Student: The target is a transketolase C-terminal domain-containing protein, or possibly one domain of it: MADNTCHFGLNHFFADNGLMDAETTTLYFPADGEQMKAVVKRIFFDKGLRFIFSIRSPVPYILKDGSSDQLLYGEGYEFIPGKEEVLRRGSAGYVVSYGDMVFRSLDAVERLRKGGLDVGLINKPTLNIVDEETIKLYGSSPFVVVVESIAQKTGLGSRLGSQLLERNLTPKYKCIGAIREGSSGLYEQINAQGLSVDGIIKAVKSVA

The starting binder is a nanobody, numbered sequentially along its chain: EVQLVESGGGLVQAGGSLRLSCVASGIYYIIYERAWYRQPPGNERDWVATIHLGETDYADSVKGRFTVSRDNAKNTLYLQMNSLEPEDTATYYCWDKFYRIWGQGTLVTVSS

Here is the predicted structure of the unmutated complex.
Amino acid sequence: MADNTCHFGLNHFFADNGLMDAETTTLYFPADGEQMKAVVKRIFFDKGLRFIFSIRSPVPYILKDGSSDQLLYGEGYEFIPGKEEVLRRGSAGYVVSYGDMVFRSLDAVERLRKGGLDVGLINKPTLNIVDEETIKLYGSSPFVVVVESIAQKTGLGSRLGSQLLERNLTPKYKCIGAIREGSSGLYEQINAQGLSVDGIIKAVKSVA
Amino acid sequence: EVQLVESGGGLVQAGGSLRLSCVASGIYYIIYERAWYRQPPGNERDWVATIHLGETDYADSVKGRFTVSRDNAKNTLYLQMNSLEPEDTATYYCWDKFYRIWGQGTLVTVSS
């Protein structure tokens, strides 16, 4: 059974491999199946290399804030390439995530908010393009925590910090991602590498 | 804090019907796969039915007799059981795949 589950932590998107050049290559990480549909619909006729990433395991569908039955990326949603999406606005700081870590980050952020920490959440579905407006929003906040399921040392967290500093944005900064390769089930690797909901909460509290 | 609570079990005669409910608490911002399992007396827990975003699947032994559904506004999973047989006697459990949690179970007894 060789797939992403068997090779957890092997993706190195910000290693020096040419995938960082947004002029010819674009990296898309839909957060759930509905955002996947919206991404495909929007970019189908775009030029250049377009990579769309998913995992083999199902992920939950994200609900609109305040709704028990309306999907966030359902009817009426239009995907905008390069745009980062503010899922929760917060005054304490922001979690920035993408792909299969968005739903875990949302659960963590909601629990932190219920506990009195007004943390926000950003979905960054176009990984290698900076949204200048949104990076200024969360970069001006007290902290930024990057949450990802790919290799931490070459993931978004390895690049976003320098992108913030180049813009004179100096939040407290932490990233969590895969710190070693794994060959067991997805849930075991998420737990073992500190990427569970509780792991995300602990990371946020460490900088808050 | 996340809990599943089943209800609606009881004694019913063969050929009868029963509707089970499973109320979830602590899950308000995502939708994930839910399932029903059952454990007949002295046996292991067997899969019964699964629902994910309106798509359903059933064990062969219950197809056409059982219907799984959910009411997202009430965060409640249902199992409508029709044409019950004594072999359906079991403790029925609700399962949430994201949190990997079980409810406490509700006993269904089908008499002949």
């Amino acid at each position: 059974m060789a797939d992403n589950t068997c090779h957890f932590g092997l993706n190195h998107f910000f290693a020096d491999n040419g995938l960082m050049d947004a002029e010819t290559t674009t990296l898309y990480f839909p957060a759930d199946g509905e955002q996947m549909k919206a991404v495909v619909k929007r970019i189908f006729f775009d030029k250049g290399l377009r990579f769309i990433f998913s995992i083999r395991s199902p992920v939950p569908y994200i609900l609109k804030d305040g709704s028990s039955d309306q999907l966030l990326y359902g009817e009426g949603y239009e995907f905008i390439p390069g745009k980062e999406e503010v899922l929760r606005r917060g005054s304490a700081g922001y979690v920035v995530s993408y792909g299969d870590m968005v739903f875990r980050s949302l659960d963590a952020v909601e629990r932190l908010r219920k506990g009195g920490l007004d943390v926000g959440l950003i979905n960054k579905p176009t990984l290698n393009i900076v949204d200048e407006e949104t990076i200024k929003l969360y970069g001006s906040s007290p902290f930024v925590v990057v949450v990802e399921s790919i290799a931490q040392k070459t993931g978004l967290g390895s690049r976003l910090g320098s992108q913030l500093l180049e813009r004179n944005l100096t939040p407290k900064y932490k990233c969590i991602g895969a710190i070693r390769e794994g060959s067991s089930g997805l849930y075991e690797q998420i737990n073992a590498q500190g990427l569970s909901v509780d792991g995300i909460i602990k990371a946020v509290k460490s900088v808050a | 804090e996340v809990q599943l609570v089943e209800s609606g079990g009881g004694l019913v005669q063969a050929g009868g019907s029963l509707r089970l409910s499973c109320v979830a608490s602590g899950i308000y911002y995502i939708i994930y796969e839910r399932a029903w399992y059952r454990q007949p007396p002295g046996n292991e827990r067997d899969w019964v039915a699964t629902i994910h975003l309106g798509e359903t699947d059933y064990a062969d032994s219950v197809k056409g007799r059982f219907t799984v559904s959910r009411d997202n506004a009430k965060n409640t999973l249902y199992l409508q059981m029709n044409s019950l047989e004594p072999e359906d006697t079991a403790t029925y459990y609700c399962w949430d795949k994201f949190y990997r949690i079980w409810g406490q179970g509700t006993l269904v007894t089908v008499s002949s």

What is the site like?

Tutor: It combines a mostly hydrophobic target loop, Pro58 to Leu63, with a helix bearing Phe103, Leu106, Asp107 and Glu110. The binder's CDR1 forms backbone hydrogen bonds with the loop, CDR2 rests on target Tyr61, and CDR3 reaches target Phe103 and Tyr187. All structures and binding changes here are computed predictions, not observations.

Student: Would L53Y + K97R likely compromise the binder's hold?

Tutor: Unlikely; the predicted hold tightens, and both mutations carry forward. In CDR2, Tyr53 keeps leucine's contact with target Tyr61, and its longer ring also reaches Leu71. Arg97 in CDR3 only grazes target Ser57 and Pro58. Broader hydrophobic contact may help, though neither mutation is tested alone.

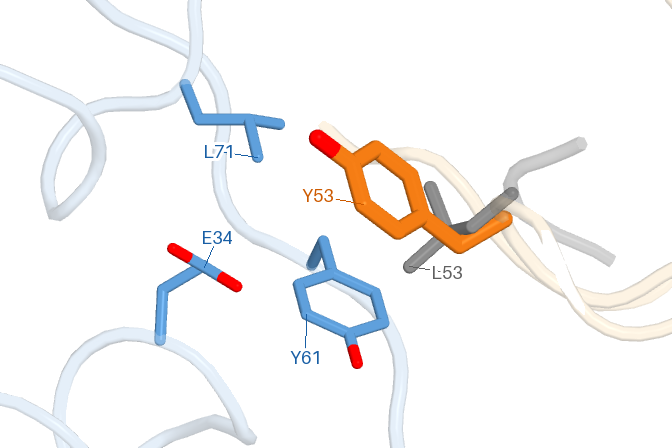
L53Y is shown near target Glu34, Tyr61 and Leu71, with the old side chain gray, the new one orange and target residues blue. Each close-up shows one of several predicted models, with close polar atoms joined by dashes; a bond that most other predictions lack is treated as absent in the text.

Student: Imagine the best design so far with Y28M + Y32Q. How would its affinity compare?

Tutor: Predicted affinity is far lower, with no reliable bound structure. Both changes are in CDR1. Tyr28 only brushes the target, but Tyr32 covers target Pro58, Val59 and Pro60 and hydrogen-bonds to the Pro58 backbone. Polar glutamine may cover that patch poorly.

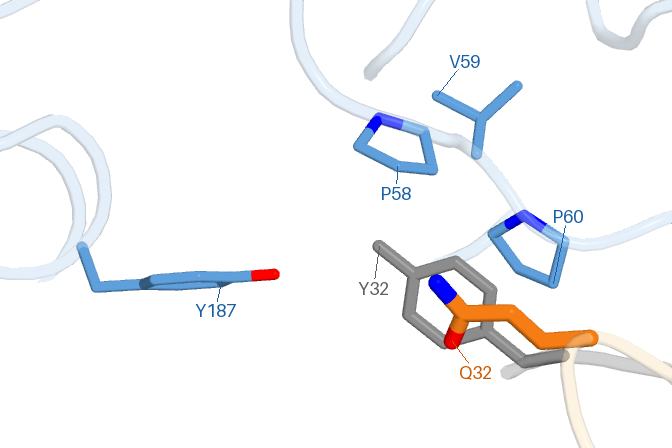
Y32Q is shown with target Pro58, Val59, Pro60 and Tyr187.

Student: Is Y29P + R97S something I'd regret ordering?

Tutor: Probably; predicted binding is much worse, and the binder's placement is uncertain. Its Tyr29 bridges the site, pairing backbones with target Leu63, lying against Leu106 and Glu110, and hydrogen-bonding to Asp107. Proline lacks that reach, although shortening binder Arg97 could matter too.

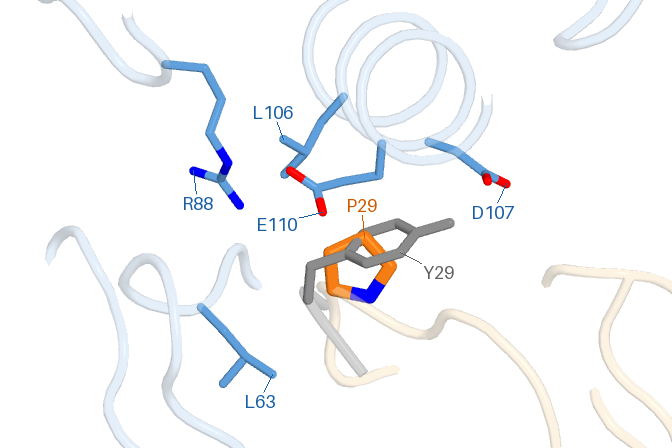
Y29P is shown with target Leu63, Leu106, Asp107 and Glu110.

Student: Is Y32M + R97Y expected to enhance or reduce affinity?

Tutor: It is expected to do neither, so we keep the previous design. Met32 gives up tyrosine's contacts with the target loop. Meanwhile, the backbone of Tyr97 hydrogen-bonds to target Tyr187, and binder Phe98 picks up target Pro58 and Val59. The gains may offset the losses.

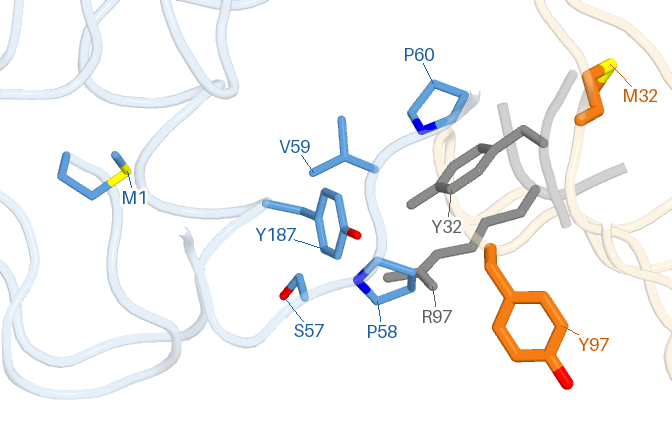
Y32M + R97Y is shown with target Pro58, Val59, Pro60 and Tyr187.

Student: Would you expect Y29F + I31F to help the binder engage?

Tutor: No, it is predicted to hinder engagement badly, leaving no trustworthy complex. Phe29 lacks the hydroxyl that can bond to target Asp107. Binder Ile31 pairs backbones with target Tyr61 and touches Leu63, and a rigid ring might disturb that fit. Either could be responsible.

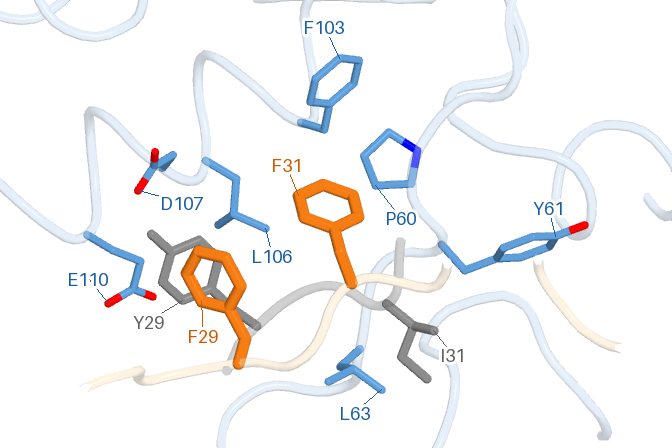
Y29F + I31F is laid onto the earlier design's pose, near target Tyr61, Leu63 and Asp107.

Student: If the I30R + Y32T variant were made, would it lose grip?

Tutor: Yes, its modelled grip loosens drastically, and no convincing arrangement emerges. Binder Ile30 rests on target Pro60, between the two CDR1 residues that pair with the loop. A long, charged arginine may not fit there, while Thr32 also gives up tyrosine's broad coverage.

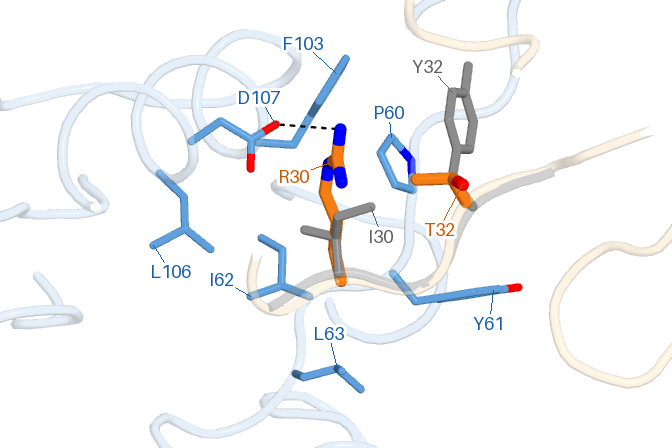
I30R + Y32T is shown with target Pro60, Tyr61, Ile62 and Phe103.

Student: Would I30Y + E33G + Y53R + R97N likely compromise the hold?

Tutor: Yes, severely in the prediction, which cannot place the binder reliably. Tyr30 adds bulk beside target Pro60, and Arg53 replaces the ring lying on target Tyr61 and Leu71. Binder Glu33 and Arg97 only skim the target, but the four effects cannot be separated.

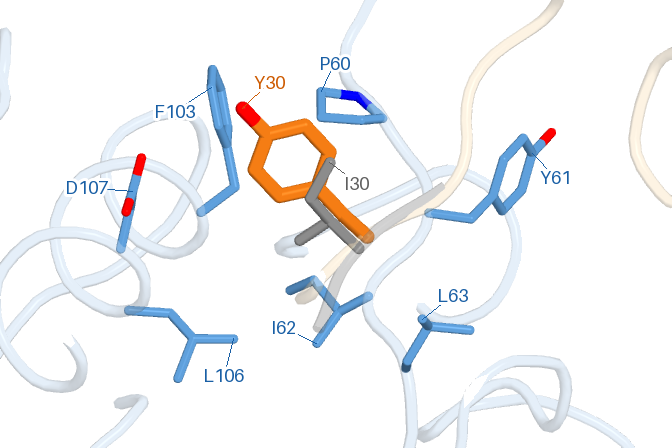
I30Y is shown with target Pro60, Ile62, Leu63 and Phe103.

Student: Imagine R97K + Y99L instead. How would affinity compare?

Tutor: It is computed to be much lower, with no dependable complex. Lys97 restores the starting residue, so suspicion falls on Leu99. Yet binder Tyr99 only grazes target Asp107 and Arg111, so the contacts don't explain this loss.

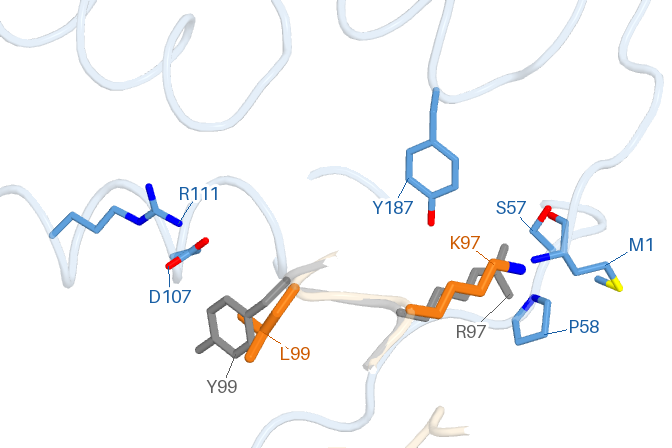
R97K + Y99L is laid onto the earlier design's pose, near target Pro58, Asp107 and Arg111.

Student: Would I regret ordering I30N + Y53R?

Tutor: Probably; predicted binding falls steeply, and the binding mode is unclear. Polar asparagine replaces isoleucine against target Pro60, and charged arginine replaces tyrosine against target Tyr61 and Leu71. Both plausibly sacrifice hydrophobic contact.

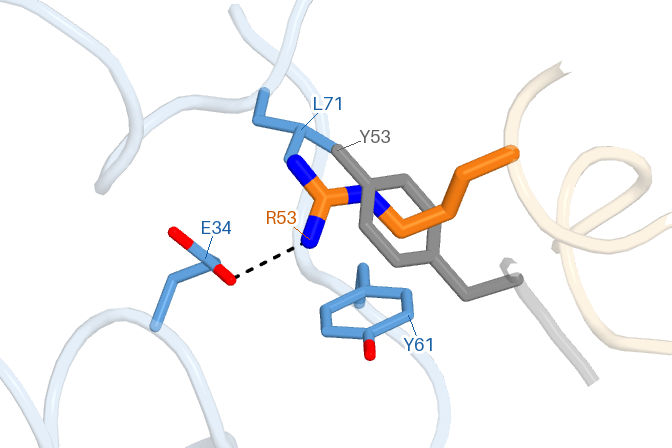
Y53R is shown with target Glu34, Tyr61 and Leu71.

Student: Is Y28R + Y29R + I31T + F98I expected to enhance or reduce affinity?

Tutor: It is expected to reduce it greatly, with no settled position for the binder. Three aromatic rings go, including Phe98, which touches target Pro60, Phe103 and Asp107, and position 31 turns polar beside target Leu63. Arginines might seem suited to the acidic helix, but any attraction appears insufficient.

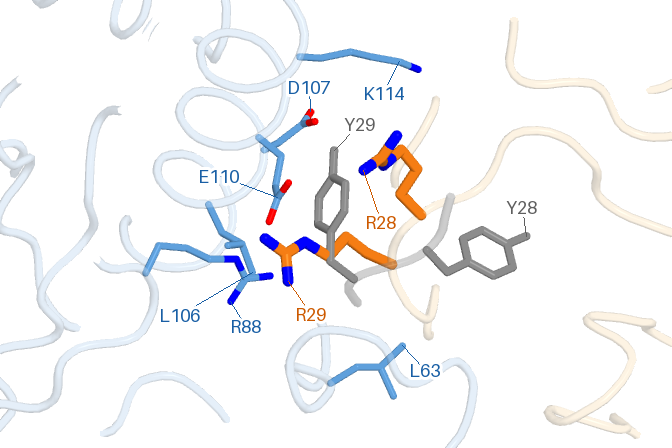
Y28R and Y29R are laid onto the earlier design's pose, near target Leu63, Asp107 and Glu110.

Student: Would you expect I30G + Y32T + H52G + R100E to help?

Tutor: Yes, the prediction says it should, and this becomes the best design so far. Gly30 sits lightly against target Tyr61, Ile62, Leu63 and Phe103, perhaps letting CDR1 settle closer. Thr32 keeps only target Pro60, Gly52 loses histidine's loop contacts, and Glu100 rests more firmly on target Tyr187 than arginine does. Y32T also appears in the weaker variant with I30R, which hints that size at position 30 matters, without isolating it.

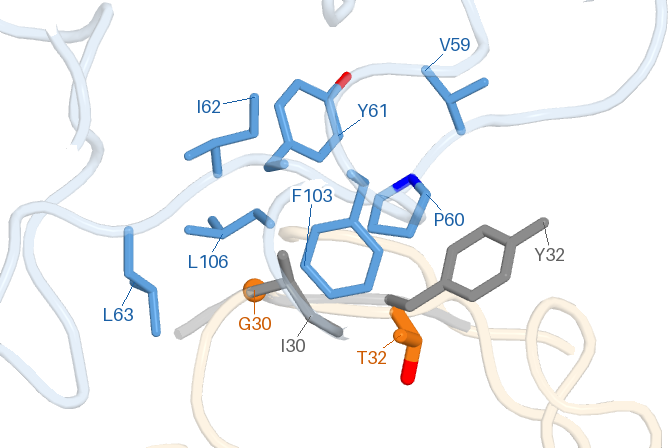
I30G + Y32T is shown with target Pro60, Tyr61, Ile62, Leu63 and Phe103.

Student: With G52Y + G54K, would that design lose grip?

Tutor: No, its predicted grip tightens, so both are kept. Where glycine makes no lasting contact, Tyr52 covers target Pro58, Val59 and Tyr61 and hydrogen-bonds to the Val59 backbone. Lys54 stays clear of the target, making the tyrosine the likelier contributor.

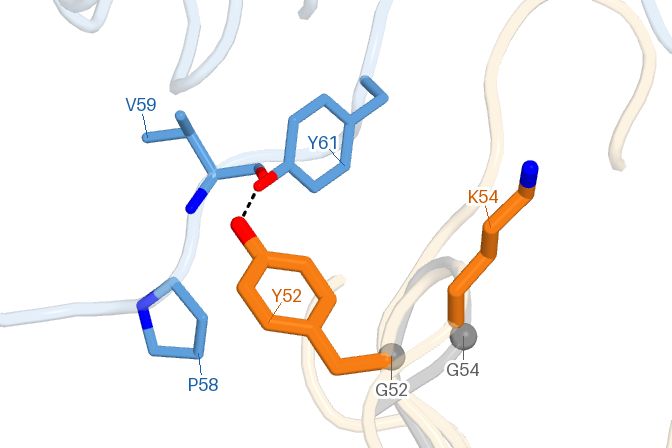
G52Y + G54K is shown with target Pro58, Val59 and Tyr61.

Student: Would Y29P + R34M + E55K + F98Y likely compromise the hold?

Tutor: Yes, the modelled hold weakens. Pro29 keeps the backbone bond to target Leu63 and touches Phe103 and Leu106, but loses tyrosine's contact with Glu110 and its hydrogen bond, in this design to Lys114. Tyr98 gains a bond to target Asp107, apparently not enough to compensate. Binder positions 34 and 55 make no lasting contact before or after.

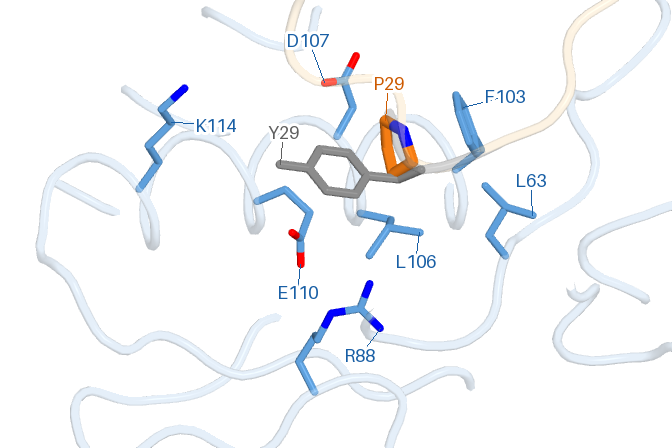
Y29P is shown with target Leu63, Phe103, Leu106, Glu110 and Lys114.

Student: Imagine the best design so far with E33P + Y52D. How would affinity compare?

Tutor: Predicted affinity is comparable, so neither is adopted. Pro33 touches target Pro58, as glutamate does, while Asp52 loses the bond to target Val59 and only skims the loop. Either the binder's Tyr52 is dispensable or proline offsets its loss.

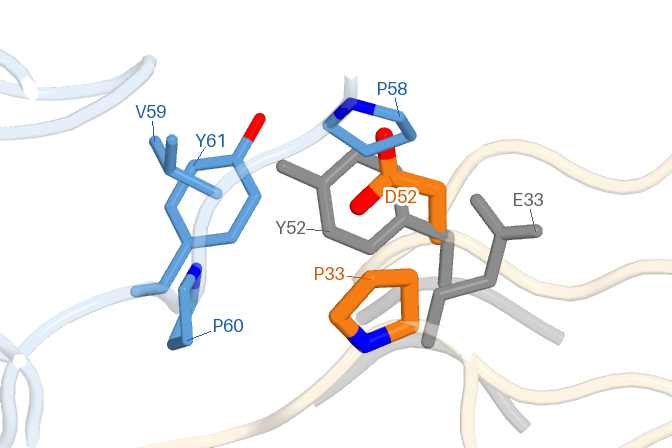
E33P + Y52D is shown with target Pro58, Val59, Pro60 and Tyr61.

Student: Is Y29P + T32M something I'd regret ordering?

Tutor: Probably; predicted binding gets far worse. Met32 extends threonine's contact with target Pro60 to Pro58 and Val59, but Pro29 again gives up target Glu110 and Lys114. Binder Glu1 also comes near target Asp198, a like charge. Every variant with Pro29 fares worse, making it the main suspect.

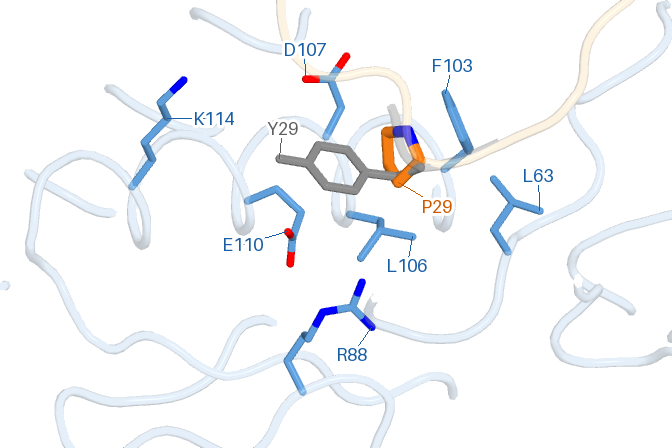
Y29P is shown with target Leu63, Leu106, Glu110 and Lys114.

Student: Is T32M + E33P expected to enhance or reduce affinity?

Tutor: It is expected to enhance it, and both carry forward. Met32 reaches beyond target Pro60 to Phe103, and Pro33 now touches target Pro60 as well as Pro58. These nonpolar side chains suit the patch, and proline may stiffen CDR1. Neither brings a gain in its earlier pairings, so the benefit seems to depend on context.

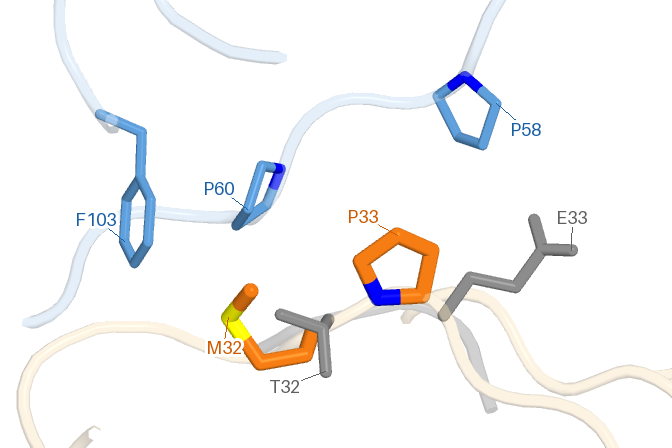
T32M + E33P is shown with target Pro58, Pro60 and Phe103.

Student: Would you expect I31Y + Y99F to help engagement?

Tutor: No, it is predicted to hinder it greatly. Tyr31 keeps isoleucine's contacts and adds more, including a hydrogen bond to the backbone of target Asp69. Phe99 still touches target Phe103 and Val197 but loses the bond that Tyr99 now makes to Asp107. That loss, or strain from the bulkier Tyr31, may outweigh the added contacts.

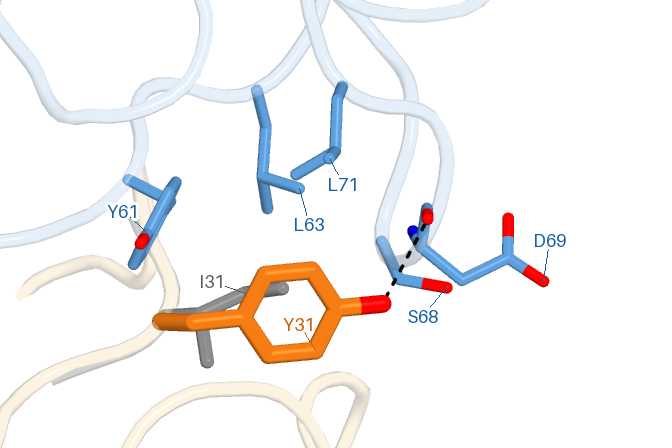
I31Y is shown with target Tyr61, Leu63, Asp69 and Leu71.

Student: Which design is best overall?

Tutor: It carries I30G + Y32M + E33P + H52Y + L53Y + G54K + K97R + R100E. It is predicted to bind far better than the start, with a confidently modelled interface. Its sequence is: EVQLVESGGGLVQAGGSLRLSCVASGIYYGIMPRAWYRQPPGNERDWVATIYYKETDYADSVKGRFTVSRDNAKNTLYLQMNSLEPEDTATYYCWDRFYEIWGQGTLVTVSS

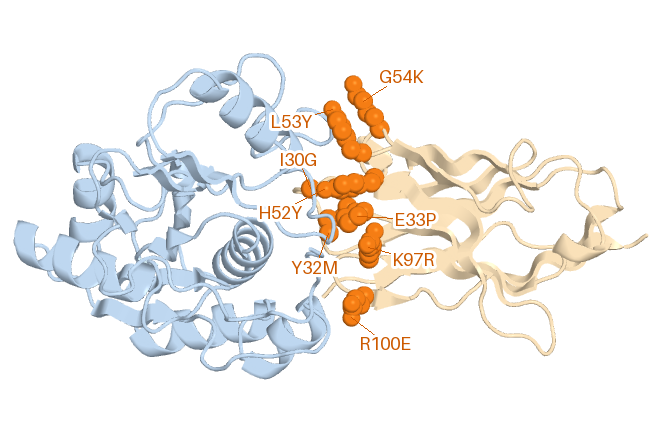
The final complex is shown with the target pale blue, the binder pale orange and side chains that differ from the start as orange spheres.

Student: So what does this target want from a binder?

Tutor: The predictions favor a CDR1 that pairs backbones with target Tyr61 and Leu63, through binder Ile31 and Tyr29, with tiny Gly30 between them. They favor nonpolar cover for target Pro58 and Pro60, from Met32 and Pro33, and CDR2 aromatics around target Tyr61, from Tyr52 and Tyr53, though position 52 seems more forgiving.

On the helix, they favor rings against target Phe103, from binder Tyr29, Phe98 and Tyr99, with both tyrosines hydrogen-bonding to target Asp107. Binder Glu100 rests on Tyr187 at the edge.

They disfavor replacing binder Tyr29 or Tyr99, bulky or polar side chains at 30, aromatics at 31 and arginine at 53. Every variant combines mutations, so these preferences remain inferences.